Engineer: The site centres on a phenylalanine in a helix of our target, a VapC family toxin of a type II toxin-antitoxin system from a Candidatus Diapherotrites archaeon.

The target sequence is: MTCLESDFLIALMHKDAEAVQKFLNLEKGSLPLCITPITAAELFHGAFKSKNPSELEKVESVLSALGFLYFDFLSAKYCGSIMAFLDKAGHIGDLDTLTGAICARYGETLVTKNIKHFSKIKNLKIETW

The starting 79-residue minibinder is: VYPYTKRRRLRLLRIILRWIREALASGEGRDNYDRFKEYAKLLVEQIKALIEEIAESGDDDDDDFFYDFDEDDFFFFFN

Here is the predicted structure of the unmutated complex.
């Protein structure tokens, strides 16, 4: 599967031409597309902060079409290991740590422009867009 | 794992196609007009292929009901 990070989905919802091109390439490859609970929460946070009902409907329609990776027992173990490593290597933020831990636990590639943060998580495959 | 079914793929492709057509009609994508025209063409081709796959398999993936948000879920989680 391919996991979509918040920055990609935001750009896609804003009709960014590079984001649309990346989406088409991913769909041509026929790999299942998914999100984490963290990415969903971040998009819903943005929609509620906007106070725009049409933004909320847009987020709901996109997220309801995607696969969903649960935060399970192994995700918690991966997250704890990553956090302990990042205590020495430099923190990347709790939300990014949780997102990367879930993707690493499932062995899924993460699509994001935030290479600087997510590259600190070992065994995480990253594709930029 | 909540799956990315063929019906969910189809729904997402139609959403993106709608957004691209809106950008073409509004002039919002003017600097990308030729790219957006090509994207709309590719989306239509992918949608047609996926509809044929669903029809050939006889597969109706109702599993996407497990991920549907509704108005009651919204009020519960965000009020």

How do they meet?

Analyst: That residue, target F23, touches L12, L13 and I16 on the binder's first helix. The second helix covers target A17, V20 and L24, and the N-terminal loop runs alongside target F68. Every structure and change in binding here is computed, not measured.

Engineer: With the starting binder as incumbent, does R8→N + N32→L bind less well?

Analyst: Yes, it is predicted to. In the first helix, R8 hydrogen-bonds to the backbone of target S64 and L66, whereas the shorter asparagine only touches target A65. Binder loop position 32 also loses most of its contact with target A17.

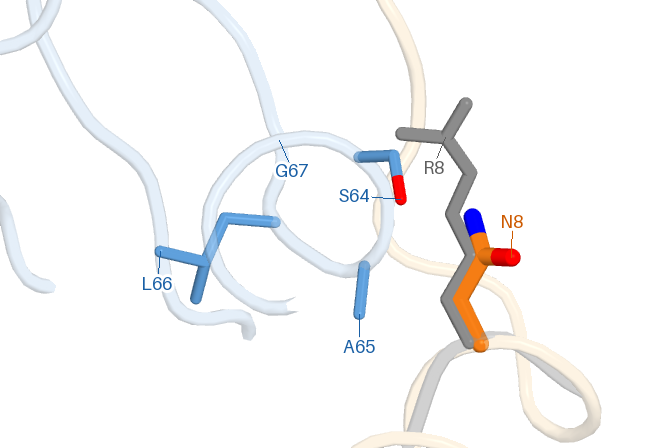
R8→N beside target S64, A65 and L66, with the old side chain gray, the new one orange and target residues blue. Here and below, any dashes link polar atoms that lie close in one sampled model; the text follows the consensus of the predictions, so the two can differ.

Engineer: Does I20→W + Y39→H + F78→M make the association less stable?

Analyst: Yes, far less stable in the prediction. The original residues, one on each binder helix, touch target V20, the A17 to L24 stretch, and F48, respectively. The candidate cannot be placed reliably, so contacts cannot identify the cause.

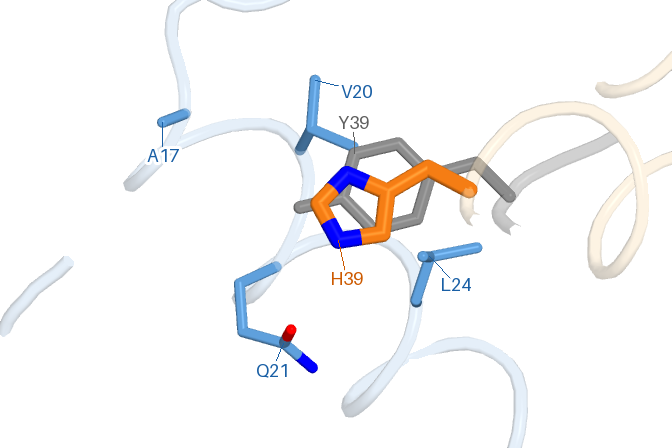
Y39→H with target A17, V20, Q21 and L24.

Engineer: Is binding preserved with R8→M + E28→Q + R35→Y?

Analyst: No, predicted binding is reduced. Methionine lies against target A65 and L66 but cannot donate arginine's hydrogen bonds. Neutral glutamine gives up binder E28's salt bridge to target K15, and binder Y35 finds no lasting partner. Either polar loss could matter.

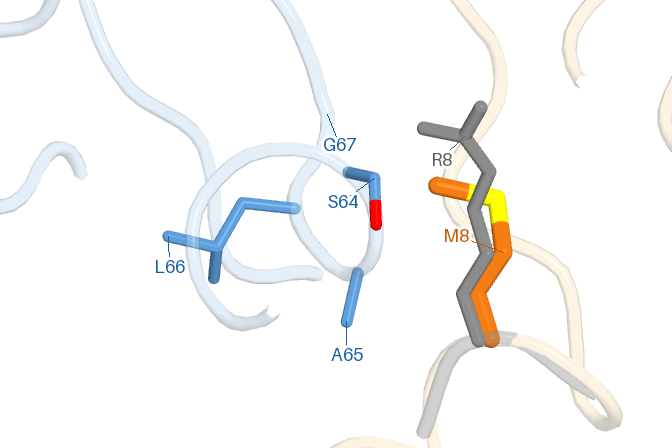
R8→M with target S64, A65 and L66.

Engineer: Is E28→L + Y39→H an upgrade or a downgrade?

Analyst: A predicted downgrade. The binder loop's salt bridge to target K15 disappears again. On the second helix, histidine keeps much of tyrosine's packing and its hydrogen bond to target Q21, but loses the bond to the backbone of target A17.

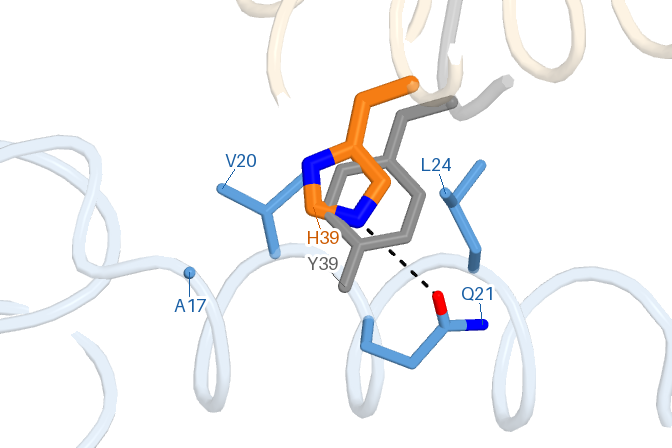
Y39→H among target A17, V20, Q21 and L24.

Engineer: Is R8→Y + R35→K worth synthesizing for tighter binding?

Analyst: No, it is expected to bind worse. Tyrosine touches target A65 and L66 without arginine's hydrogen bonds, and lysine makes no stable contact. Nearby, binder Y2 and Y4 lose their hydrogen bonds to target F68 and E27, suggesting a disturbed N-terminal loop.

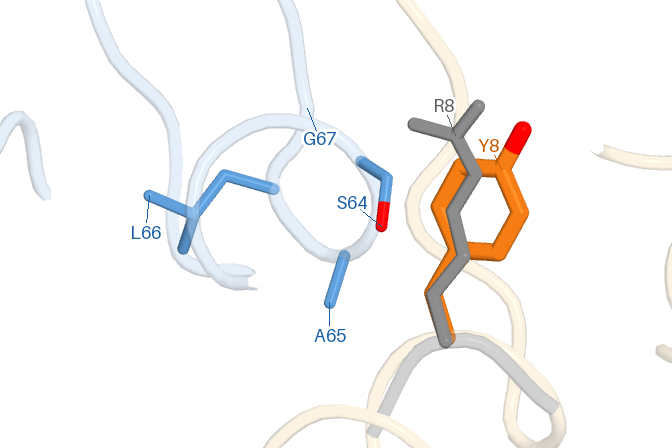
R8→Y with target S64, A65 and L66.

Engineer: What is the net effect of Y4→H + I20→G + Y39→F?

Analyst: A large predicted loss, with no dependable placement to interpret. In the incumbent, Y4 hydrogen-bonds to target E27 and nestles against target P32 and L33. Histidine is smaller, glycine removes the side chain covering target V20 and may loosen the helix, and phenylalanine lacks Y39's hydroxyl. Any could contribute.

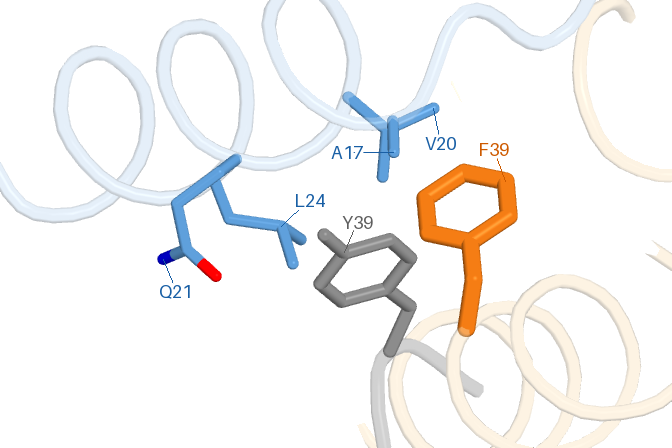
Y39→F with target A17, V20, Q21 and L24.

Engineer: Does R8→F + A23→T + L43→F bind less well than the incumbent?

Analyst: Yes, far less well as modelled, and its position on the target is uncertain. Phenylalanine cannot supply binder R8's hydrogen bonds, and a ring at 43 might crowd target L24, where leucine rests, but that is inference.

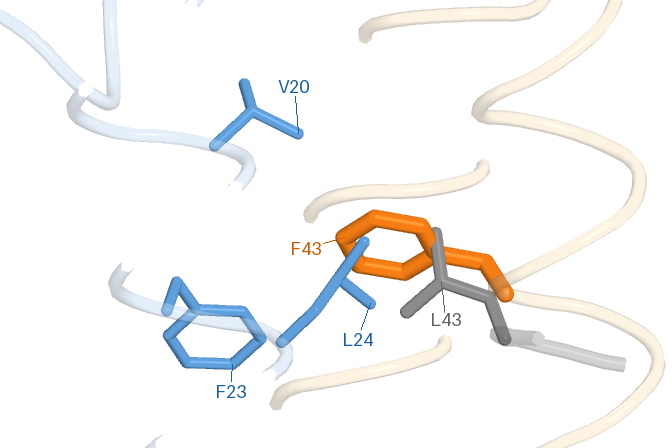
L43→F with target V20, F23 and L24.

Engineer: Does I15→V + I16→E + Q46→M destabilize the association?

Analyst: Yes, computed stability falls. Binder V15 still touches target S61, M46 gains packing against target L24 and E27, and E16 forms a salt bridge with target K15. However, binder E28 loses its own bridge to that lysine, and E16 puts a charge against hydrophobic target L12 and F23. Shedding water from that charge may cost more than the new contacts return.

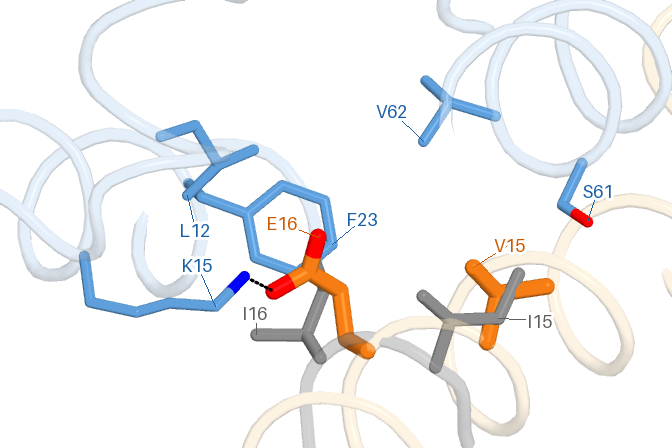
I16→E + I15→V with target L12, K15, F23 and S61.

Engineer: Does binding survive L43→M + F69→N?

Analyst: It is predicted to weaken. Binder L43 rests on target L24, while F69, in a binder loop, only grazes target E60. That makes position 43 the likelier cause, but the candidate has no trustworthy placement to confirm it.

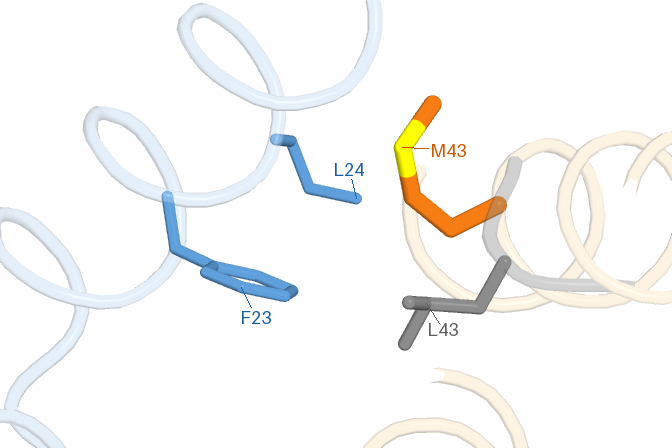
L43→M laid onto the incumbent's pose, with target F23 and L24.

Engineer: Is I16→V + A23→V + L42→Q an upgrade or a downgrade?

Analyst: A predicted upgrade, and all three substitutions enter the incumbent. Binder V16 lets go of target L12 but stays against target F23, without the charge glutamate brings. Binder V23 reaches target K15, which alanine hardly does, and that lysine's salt bridge passes from binder E28 to E22. Binder Q42 keeps the contact with target L24. The credit cannot be divided.

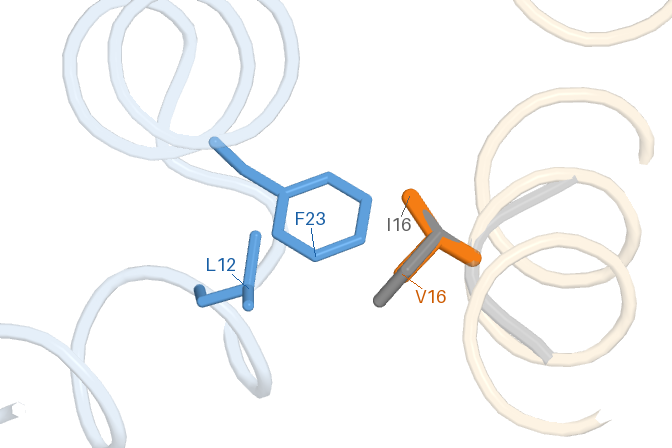
I16→V with target L12 and F23.

Engineer: Would L43→R + F74→L be worth making for tighter binding?

Analyst: No, it is expected to bind far worse, and no reliable arrangement emerges. Arginine would bring a charge against hydrophobic target L24, a plausible penalty. Binder F74 touches target K51 and P53 in this incumbent, so its replacement may count too.

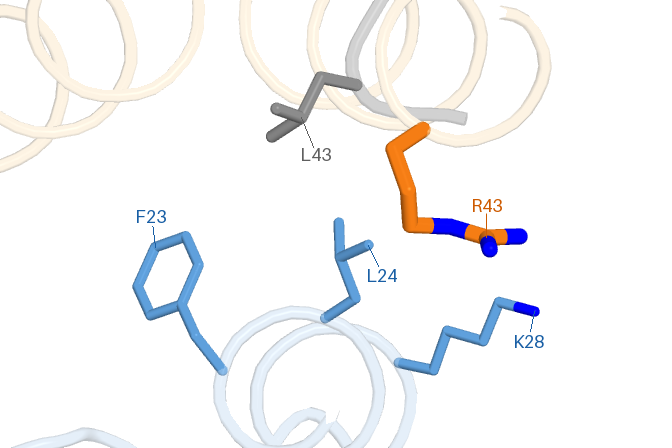
L43→R laid onto the incumbent's pose, with target F23, L24 and K28.

Engineer: What does L12→M + Q46→I do to binding overall?

Analyst: It gives a predicted net gain, and both substitutions carry forward. Binder L12 touches target F23 and L66; the longer, flexible methionine keeps those and adds target V62 and A65, perhaps filling the hollow better. Binder I46 only skims the target, as glutamine does, although nearby Q42 gains a hydrogen bond to target K28.

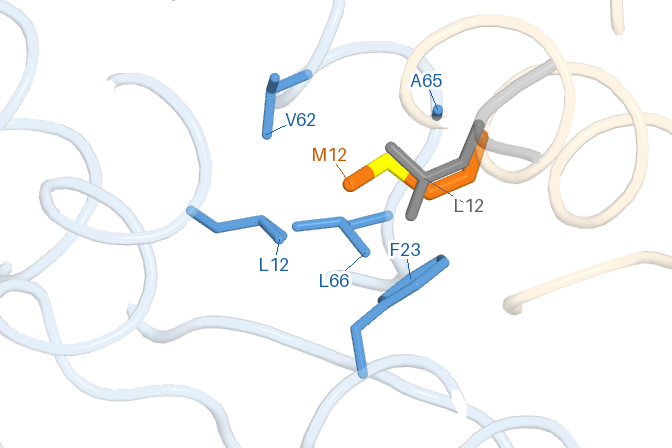
Binder L12→M with target F23, V62, A65 and L66.

Engineer: Does V1→F + F74→E bind less well?

Analyst: Yes, predicted binding drops sharply. Binder V1 fits against target M1, L69 and Y106, where a ring may be too bulky. Binder F74 has no persistent contact by now, but glutamate could disturb its already acidic surroundings. Without a credible placement, both ideas remain guesses.

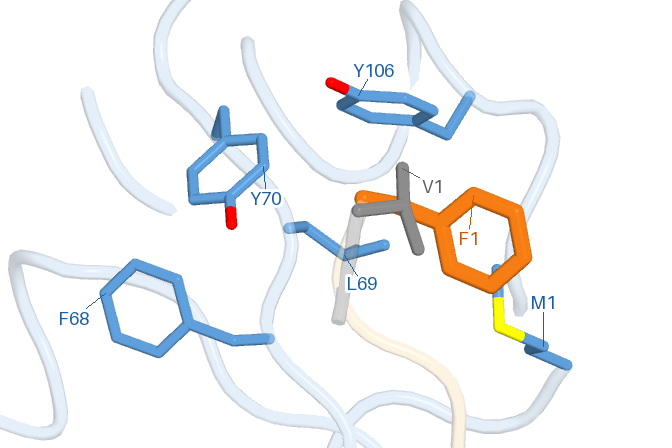
V1→F with target M1, L69 and Y106.

Engineer: Does A25→E + Y39→M make the association less stable?

Analyst: No, it is predicted to become more stable, and this candidate becomes the incumbent. Methionine gives up tyrosine's packing and hydrogen bond at target A17 but still covers target V20, Q21 and L24. Binder F36 now reaches target V20, and binder L43 reaches target F23, so a slimmer, nonpolar side chain may let the second helix settle closer. Position 25 has no regular contact either way, though it could act indirectly.

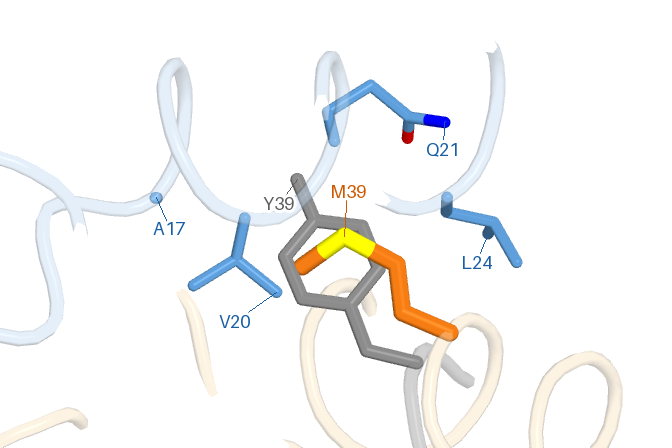
Y39→M with target A17, V20, Q21 and L24.

Engineer: Is binding preserved with W19→N + R35→I?

Analyst: No, modelled binding is reduced. On the first helix, W19 spreads across target L12, M13, K15, K58 and V62, and the small asparagine retains only K15. Isoleucine also removes the salt bridge that binder R35 makes with target E18 in this incumbent. Both losses plausibly contribute.

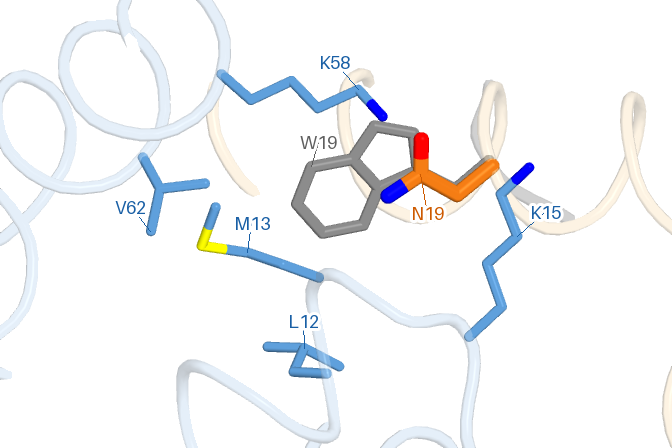
W19→N with target L12, M13, K15, K58 and V62.

Engineer: Is L13→T + D62→N + F74→Y an upgrade or a downgrade?

Analyst: A downgrade, by prediction. Binder L13 leans on target F23 and E27, which the shorter, more polar threonine scarcely reaches. Binder positions 62 and 74 lack stable contacts before and after, so lost packing at 13 is the simplest inference.

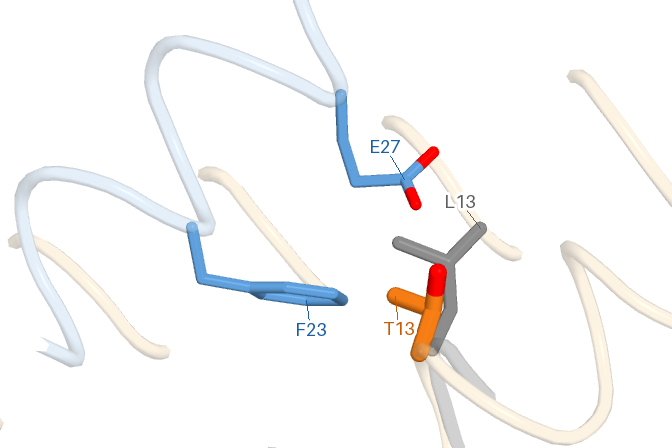
L13→T with target F23 and E27.

Engineer: Is Y2→F + R11→Y worth synthesizing for tighter binding?

Analyst: Probably not; predicted binding is about the same, so the incumbent stays. Binder F2 keeps the packing and backbone hydrogen bond with target F68, neither of which needs a hydroxyl. Binder Y11 lies against target S61 and A65, where arginine makes only glancing contact, yet this brings no evident benefit.

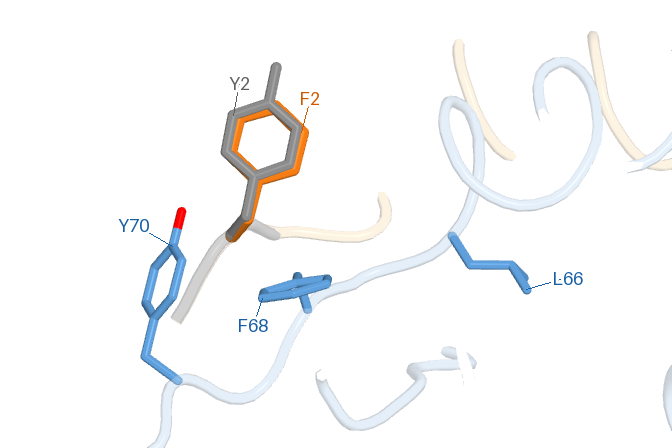
Y2→F with target L66, F68 and Y70.

Engineer: Which design comes out best overall?

Analyst: The one carrying L12→M + I16→V + A23→V + A25→E + Y39→M + L42→Q + Q46→I. It is predicted to bind far better than the start, with a confidently modelled interface.

Its sequence is: VYPYTKRRRLRMLRIVLRWIREVLESGEGRDNYDRFKEMAKQLVEIIKALIEEIAESGDDDDDDFFYDFDEDDFFFFFN

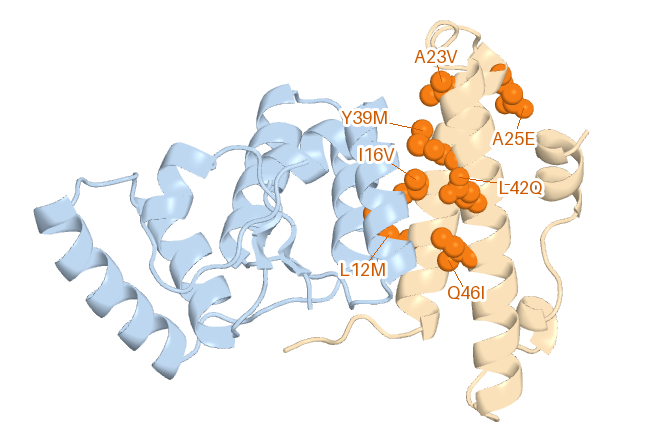
The final complex, with the target pale blue, the binder pale orange and side chains that differ from the start as orange spheres.

Engineer: What does this target want from a binder?

Analyst: Substitutions come in groups here, so each preference is an inference. The predictions favor a nonpolar core of moderate-sized side chains: binder M12, L13, V16 and L43 around target F23, with M39 over target V20 and L24. Beside it, they favor the broad ring of binder W19 and a valine at 23 against target K15.

Around the rim, they favor polar partners: binder R8 for the backbone of target S64, Y4 and R9 for target E27, E22 for target K15, R35 for target E18, and Q42 for target K28. The binder's N-terminal loop fares well with a compact V1 and either tyrosine or phenylalanine at 2.

On the binder, the predictions argue against replacing R8 or L43, putting charge at 16 or 43, adding bulk at 1, and using small polar residues at 13 or 19.